User: How does a small protein grip a site that offers mostly glycine backbone and a few nonpolar side chains? The target is an AA1-like domain-containing protein from Botryosphaeriaceae, and the design is a 63-residue minibinder.

Target: MQFTPLTTAVLGFFLSSVSAMPTALLNRDVSTTQYEISTLKTHFMGKNSGIADGSWPPGSEFNSTIELVINYPSAVAESTIPETATCTANWVYGTHPDDWVLCDDANLAWKFTEFNTEASFTIEVGRKFSEGNVYTGSVRITSNRQDNDSWFTCIGGAPTTGINCNLDGIMSQQKSPIPVGIAPDPSASF

Starting binder: RKEKLEELRKLVKKYAENFYVDDKFGQISVRKKDIPGFSVKKIESKGFLVEDEYDPNFLFFLV

A model of the two together, with the target as the first chain:
Amino acid sequence: MQFTPLTTAVLGFFLSSVSAMPTALLNRDVSTTQYEISTLKTHFMGKNSGIADGSWPPGSEFNSTIELVINYPSAVAESTIPETATCTANWVYGTHPDDWVLCDDANLAWKFTEFNTEASFTIEVGRKFSEGNVYTGSVRITSNRQDNDSWFTCIGGAPTTGINCNLDGIMSQQKSPIPVGIAPDPSASF
Amino acid sequence: RKEKLEELRKLVKKYAENFYVDDKFGQISVRKKDIPGFSVKKIESKGFLVEDEYDPNFLFFLV
Repeated sequence: MQFTPLTTAVLGFFLSSVSAMPTALLNRDVSTTQYEISTLKTHFMGKNSGIADGSWPPGSEFNSTIELVINYPSAVAESTIPETATCTANWVYGTHPDDWVLCDDANLAWKFTEFNTEASFTIEVGRKFSEGNVYTGSVRITSNRQDNDSWFTCIGGAPTTGINCNLDGIMSQQKSPIPVGIAPDPSASF
Repeated sequence: RKEKLEELRKLVKKYAENFYVDDKFGQISVRKKDIPGFSVKKIESKGFLVEDEYDPNFLFFLV
């Protein structure tokens, strides 16, 4: 009994042992406390100027801007001190970027996804560990107490002033930092 | 939300003839020179928030 059934079970057991990956390796990309956005500020030149006909007087146009800061775990295995990346961009009025934008550390990047309005969109952050080894995660941003994702306070509607949004304002429902869960993303490249 | 913005609009109208309504954000802006300073506390007392540091020339009342 032990000779024949054990031999078959040993082969099956051996194959199971060979295929077993360390649980920590398979789960290491699941942590909401290691990646976070601590600063997110925008100044949009929205399509509507706040003047009655919605037009922008000539010479009043300005580029939209963003600043965000990503806190992330150190690449040094023994370090417990988070690193930061500062990401800034500007773009032509009335638009938004639709691809990855590098931070001041080129291994960190961000982009807009699901851009509904200047006050409602998804930010995706990415970290490249090596070529072809990118991890990404997304966070939904809404504004002015619209829902549980209302991180922003947005101020707008005065003529030609645009739309300013920031974290931790008087209309924000949630307080910074914004936790971002990341995971391996084989399709991401920057 | 819309009802609170209409309440705010009527309230601001008591103190200013010229102001700007933003339905998307539920906000009313008015030039500081176009509204008496004492009106801020009166509007705040009705439960509306005031932002006065975003632009040096404007007050913003928030729903």

Advisor: Exposed backbone offers hydrogen bonds, while nonpolar side chains offer surface to bury. Binder D22 and Q27 hydrogen-bond to the backbone of the target stretch from C154 to G157, and binder Y20, F25, Y54, F58 and F60 set their rings on or around it. All structures and binding effects here are predictions, not measurements. Each mutant is compared with the baseline, the best design so far.

User: What happens with D22->N + F25->Y + E51->D + F60->D?

Advisor: Computed binding goes down. In the baseline, D22 bonds to target G157, F25 lies against target A119, C154, G156 and I163, and E51 and F60 both touch target I155. The mutant has no reliable pose. Putting a charge where F60 covers nonpolar surface is plausibly costly, but the four mutations cannot be judged separately.

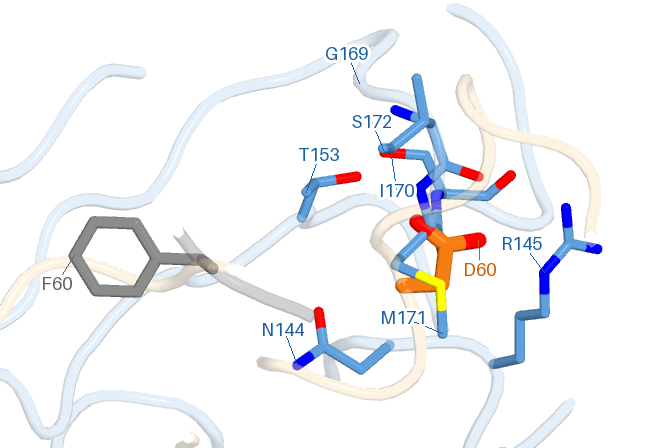
F60->D is laid onto the baseline pose near target R145, I170 and M171, with the old side chain gray, the new one orange and target residues blue. Here and below, any dashes link polar atoms that lie close in one sampled model; only those that persist from model to model count as bonds in the text.

User: And D22->M alone?

Advisor: It lowers computed binding. Aspartate rests on target G157 and accepts a hydrogen bond from its backbone, a role that methionine fills poorly. That may contribute, but the mutant's placement is too uncertain to establish a cause.

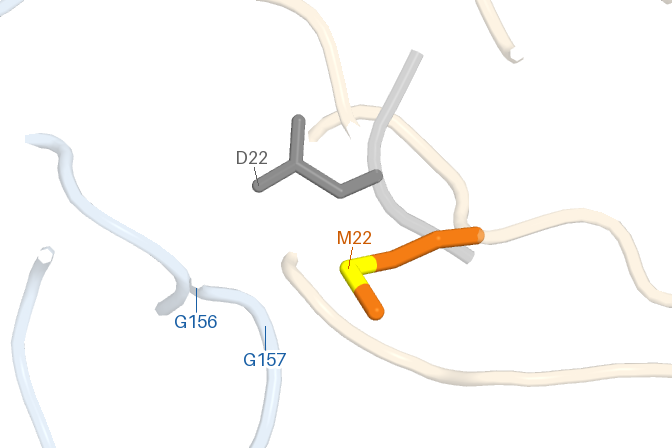
D22->M is shown beside target G156 and G157.

User: What about F60->P + L62->R?

Advisor: Computed binding falls. F60 covers target I155 and A158, and L62, on the same strand, meets target I155, I170 and M171. No dependable pose emerges. Proline may distort the strand, and arginine may suit the greasy patch poorly.

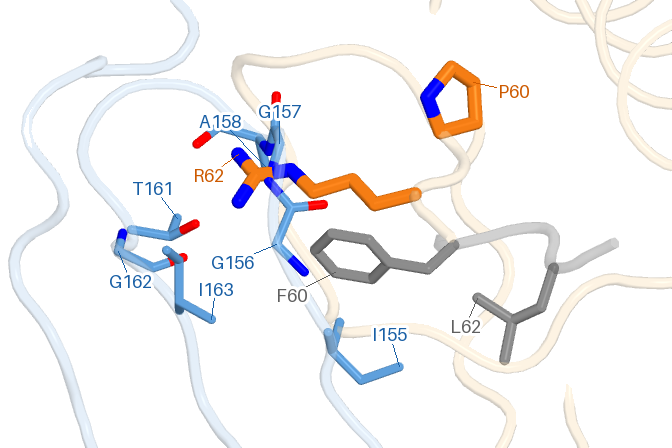
F60->P + L62->R is overlaid on the baseline pose near target I155, G156 and A158.

User: What does P36->S do?

Advisor: Computed binding goes up, and this mutant becomes the baseline. Neither residue at this loop position makes lasting contact with the target, so the contacts do not explain the gain.

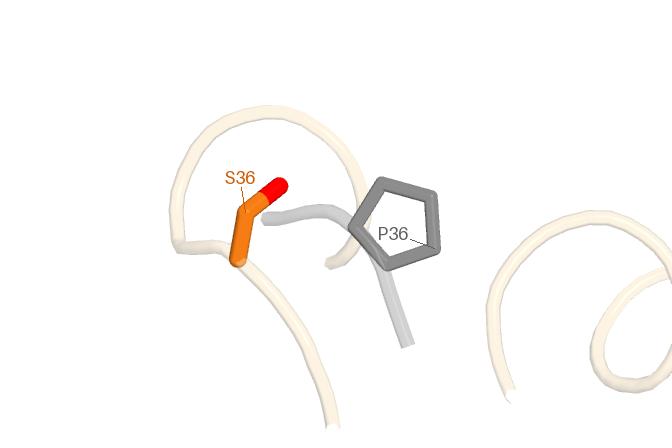
P36->S is shown with no target residue close enough to draw.

User: How does Y20->Q + Q27->W + Y54->L + F58->Q fare?

Advisor: Computed binding drops sharply. In the baseline, Y20 and F58 both lean on target P159, Q27 bonds to the backbone of target C154 and G156, and Y54 touches target I155 and N164 while bonding to N166. The mutant cannot be placed with confidence, and any of these replacements could be responsible.

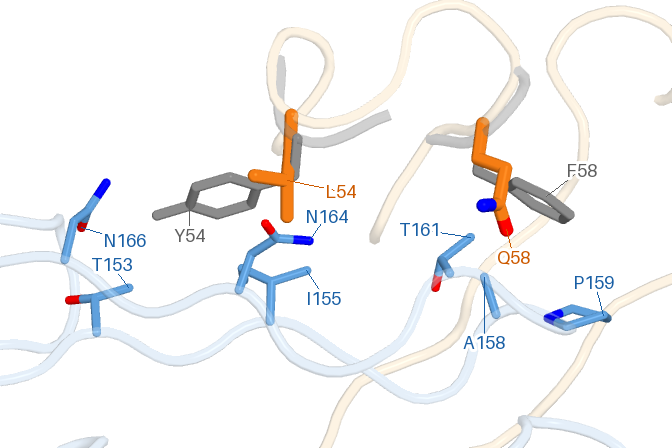
Y54->L + F58->Q is laid onto the baseline pose near target I155, P159, N164 and N166.

User: What about Y20->V by itself?

Advisor: Computed binding goes far down. Y20, on the first strand, lies against target P159, and aromatic rings generally pair well with proline. Valine is probably too short to substitute, though there is no trustworthy pose to confirm it.

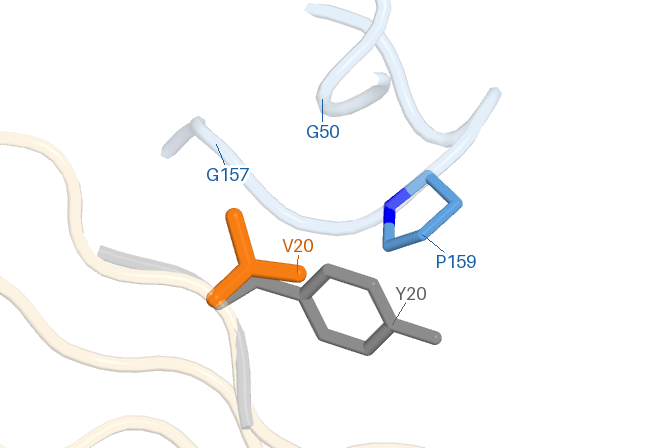
Y20->V is overlaid on the baseline pose near target G50, G157 and P159.

User: And K24->R + S39->A?

Advisor: This pair raises computed binding, and both mutations are kept. In its loop, K24 only grazes target T117, whereas R24 settles against target I163. Binder D22 also gains contact with target G156. Arginine's broad, flat end may offer more packing surface, but the helix mutation S39->A could contribute despite making no steady contact.

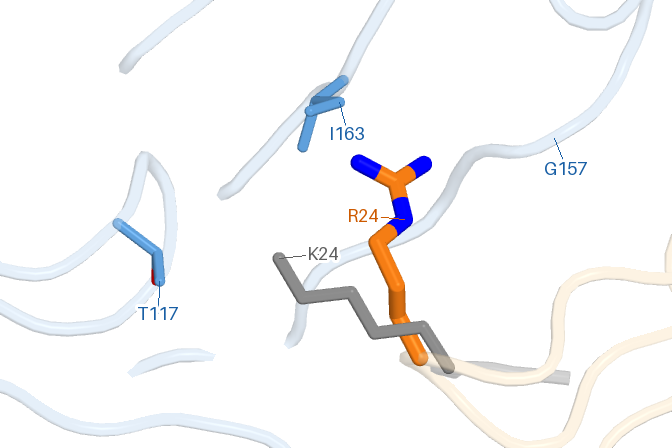
K24->R is shown with target T117, G157 and I163.

User: What comes of F19->Y?

Advisor: Computed binding rises, so Y19 joins the baseline. This loop residue sits next to binder Y20, but has no consistent target contact with or without the hydroxyl. The reason for the gain is unclear.

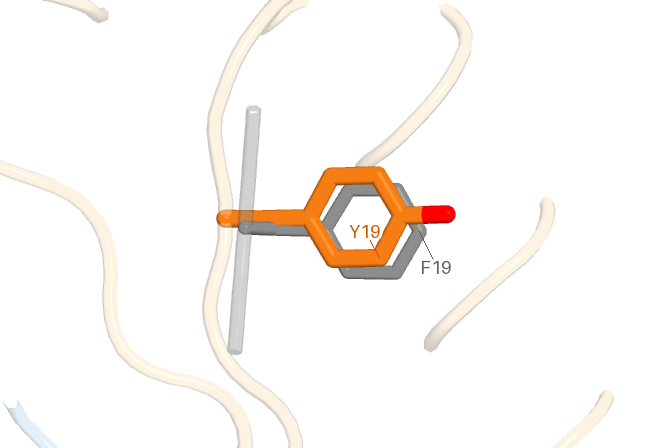
F19->Y is shown with no target residue within drawing distance.

User: How about E17->K + V40->I + Y54->I + L59->V?

Advisor: Computed binding goes up, and all four carry forward. Only position 54, in a loop, steadily touches the target. Isoleucine keeps tyrosine's packing against target I155 and N164 but gives up the contact and hydrogen bond with N166, so that bond appears dispensable.

Elsewhere, binder R24 leaves target I163 for a salt bridge with target E118, while S29 loosens from target A158 and L62 from target I155. The new charge pairing may help, but no single mutation can take the credit.

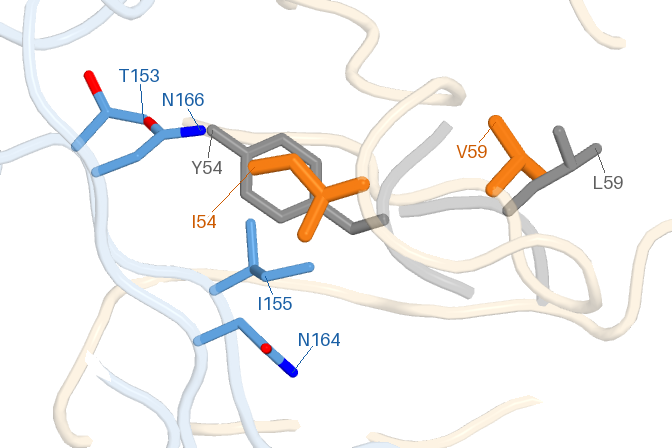
Y54->I + L59->V is shown with target T153, I155, N164 and N166.

User: What does D22->Y give?

Advisor: Computed binding is about level, and the baseline keeps D22. Tyrosine still lies on target G156 and G157 but lacks the backbone hydrogen bond. Meanwhile, binder D55 replaces F58 against target T161 and bonds to it. A flat ring on the glycines, or that new bond, may offset the loss.

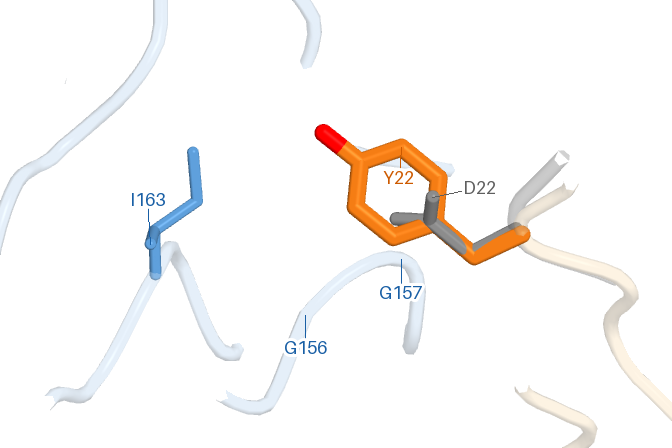
D22->Y is shown beside target G156, G157 and I163.

User: And D22->G?

Advisor: Here computed binding goes down. Glycine merely brushes target G50 and G157, losing both the packing and the hydrogen bond. The same D55 bond to target T161 appears, so it is evidently not enough. With methionine also unfavorable on the starting design, position 22 seems to need a specific fit, which aspartate or a flat ring can supply.

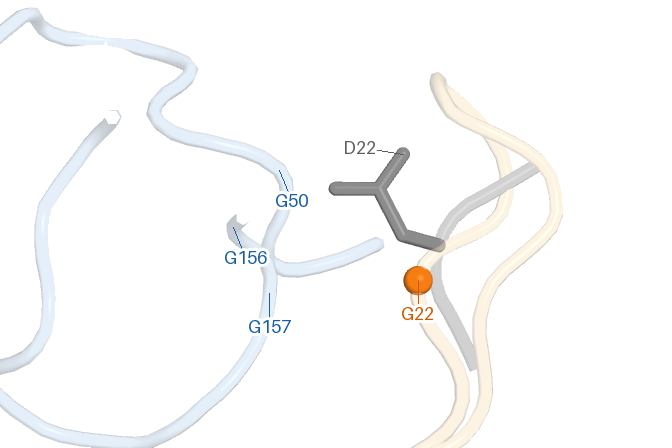
D22->G is shown with target G50, G156 and G157.

User: What is the effect of S29->M?

Advisor: Computed binding falls steeply. Serine, on the second strand, sits at the edge of contact with target G157 and A158. Methionine presses against both, and the binder shifts. New hydrogen bonds form to target N144, but Y20 leaves target P159 and D22 loses its bond to target G157. The longer side chain probably pries the binder off this loop.

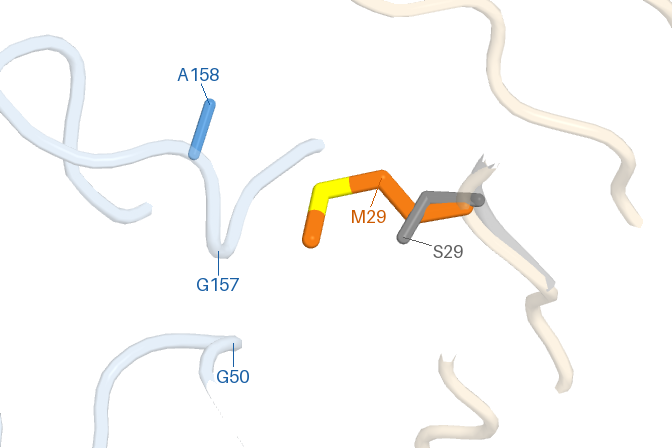
S29->M is shown near target G50, G157 and A158, with the old binder laid onto the new pose.

User: How does L49->D do?

Advisor: Computed binding declines. Both side chains reach target I170 from the third strand, but a carboxylate is likely a poorer partner for isoleucine because it is costly to shield from water. The salt bridge from binder R24 to target E118 also disappears.

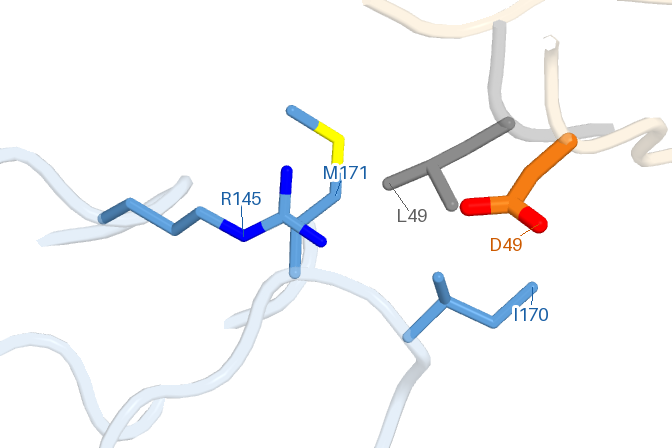
L49->D is shown with target R145, I170 and M171.

User: What about Q27->S?

Advisor: There is a large drop in computed binding. Glutamine extends from the second strand to bond with the backbone of target C154 and G156 while resting on I155. Serine only skims G156, and the R24 salt bridge is lost too. Polarity alone seems insufficient without glutamine's reach and its amide, which can both donate and accept hydrogen bonds.

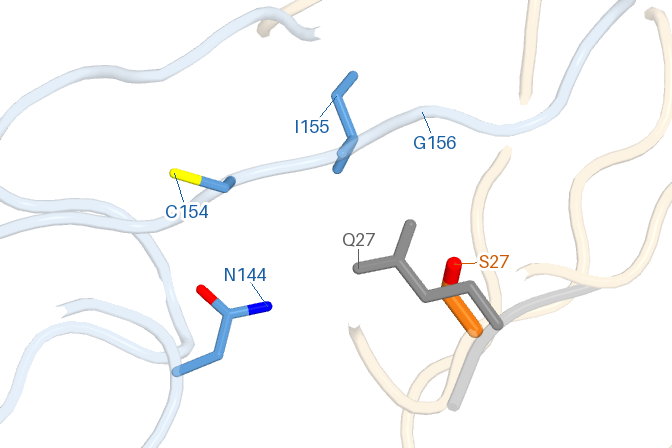
Q27->S is shown with target C154, I155 and G156.

User: What does Y20->V do on the present baseline?

Advisor: Again, computed binding goes far down. Valine loses target P159 and scarcely reaches G157. Binder Q27 also loses its bond to target C154, while F58 and F60 lose contact with target T161 and G156, respectively. This suggests that Y20 helps seat its neighbors as well.

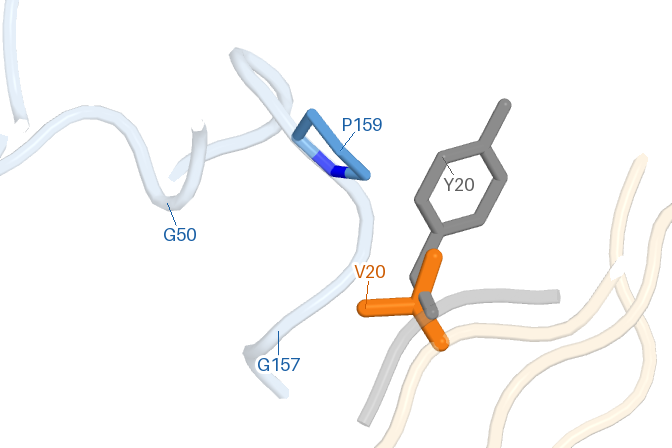
Y20->V is shown near target G50, G157 and P159.

User: And Y20->M?

Advisor: Computed binding goes down heavily. Methionine does reach target P159, and A158 too, but the R24 salt bridge and D22's contact with target G156 vanish, even as new contacts form elsewhere. Touching the proline is apparently not enough, and tyrosine's flat, rigid shape may be what matters.

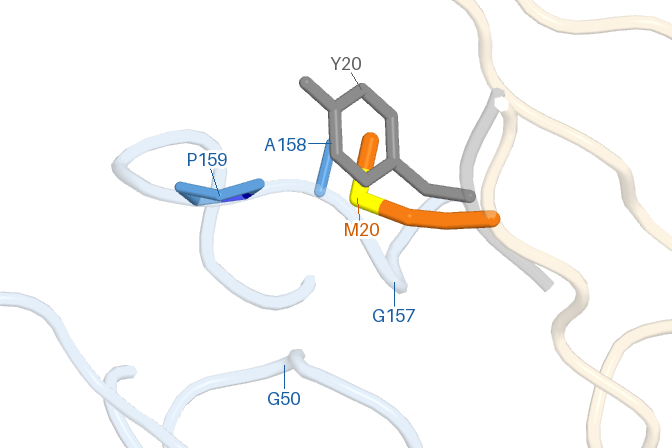
Y20->M is shown with target G157, A158 and P159.

User: What happens with S29->F?

Advisor: It sends computed binding far down. The ring meets target I51, G157 and A158, and hydrogen bonds appear elsewhere. Yet, as with methionine here, Y20 comes off target P159 and D22 loses its bond to target G157. Both mutants suggest that bulk at position 29 displaces more valuable contacts than it adds.

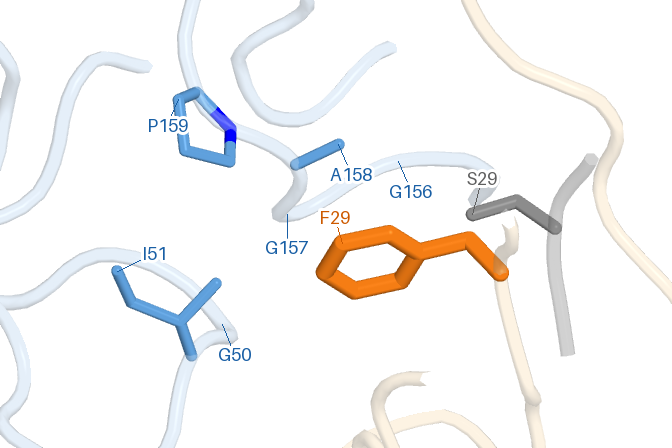
S29->F is shown with target I51, G157, A158 and P159.

User: How about Y20->F + F25->D + R31->S + L62->H?

Advisor: Computed binding drops a long way. F20 retains target P159, H62 retains target M171, and S31 gives up only a glancing touch on P159. D25, however, loses all of phenylalanine's packing on target A119, C154, I155, G156 and I163, and binder D22 detaches from the target glycines. Uncovering that patch is the likeliest cause, although no mutant isolates F25->D.

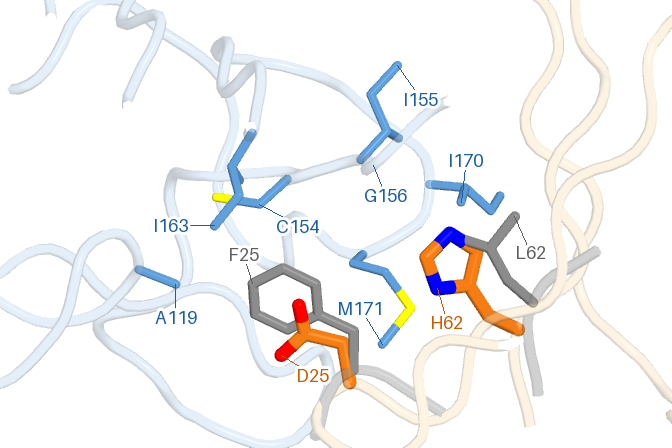
F25->D + L62->H is shown with target A119, C154, I163 and M171.

User: Which design comes out best, and what does this target want from a binder?

Advisor: The best carries E17->K + F19->Y + K24->R + P36->S + S39->A + V40->I + Y54->I + L59->V. Its computed binding is far above that of the start, and its interface is predicted with confidence.

Final binder: RKEKLEELRKLVKKYAKNYYVDDRFGQISVRKKDISGFAIKKIESKGFLVEDEIDPNFVFFLV

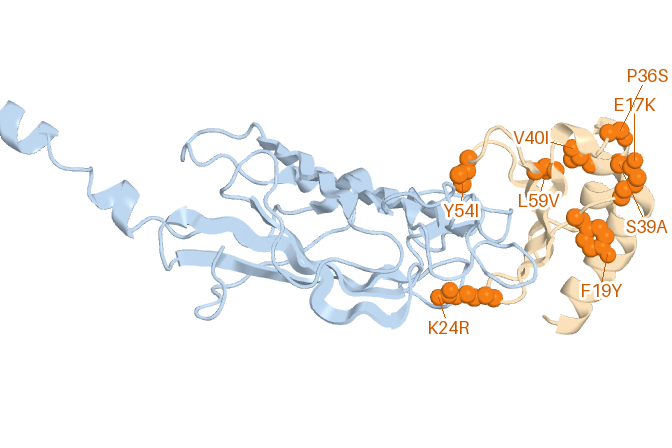
The whole final complex is shown with the target pale blue, the binder pale orange and side chains that differ from the start as orange spheres.

The predictions favor a binder that surrounds the target stretch from C154 to P159 with aromatic rings and hydrogen-bonds to its backbone. The clearest preferences are tyrosine at binder position 20, against target P159, and glutamine at 27, reaching target C154 and G156. Position 29 is best kept small, and position 22 accepts aspartate or tyrosine.

Binder F25, F58 and F60 supply the other rings, though their evidence comes only from combined mutations. Around them, the favored design sets nonpolar L49, I54 and L62 against target I170, I155 and M171, respectively, and pairs R24 with target E118. Binder S36 and Y19 improve computed binding without steady target contact.

The predictions argue against bulk at 29, valine or methionine at 20, a short side chain at 27, glycine or methionine at 22, and new charges facing the target's nonpolar patches.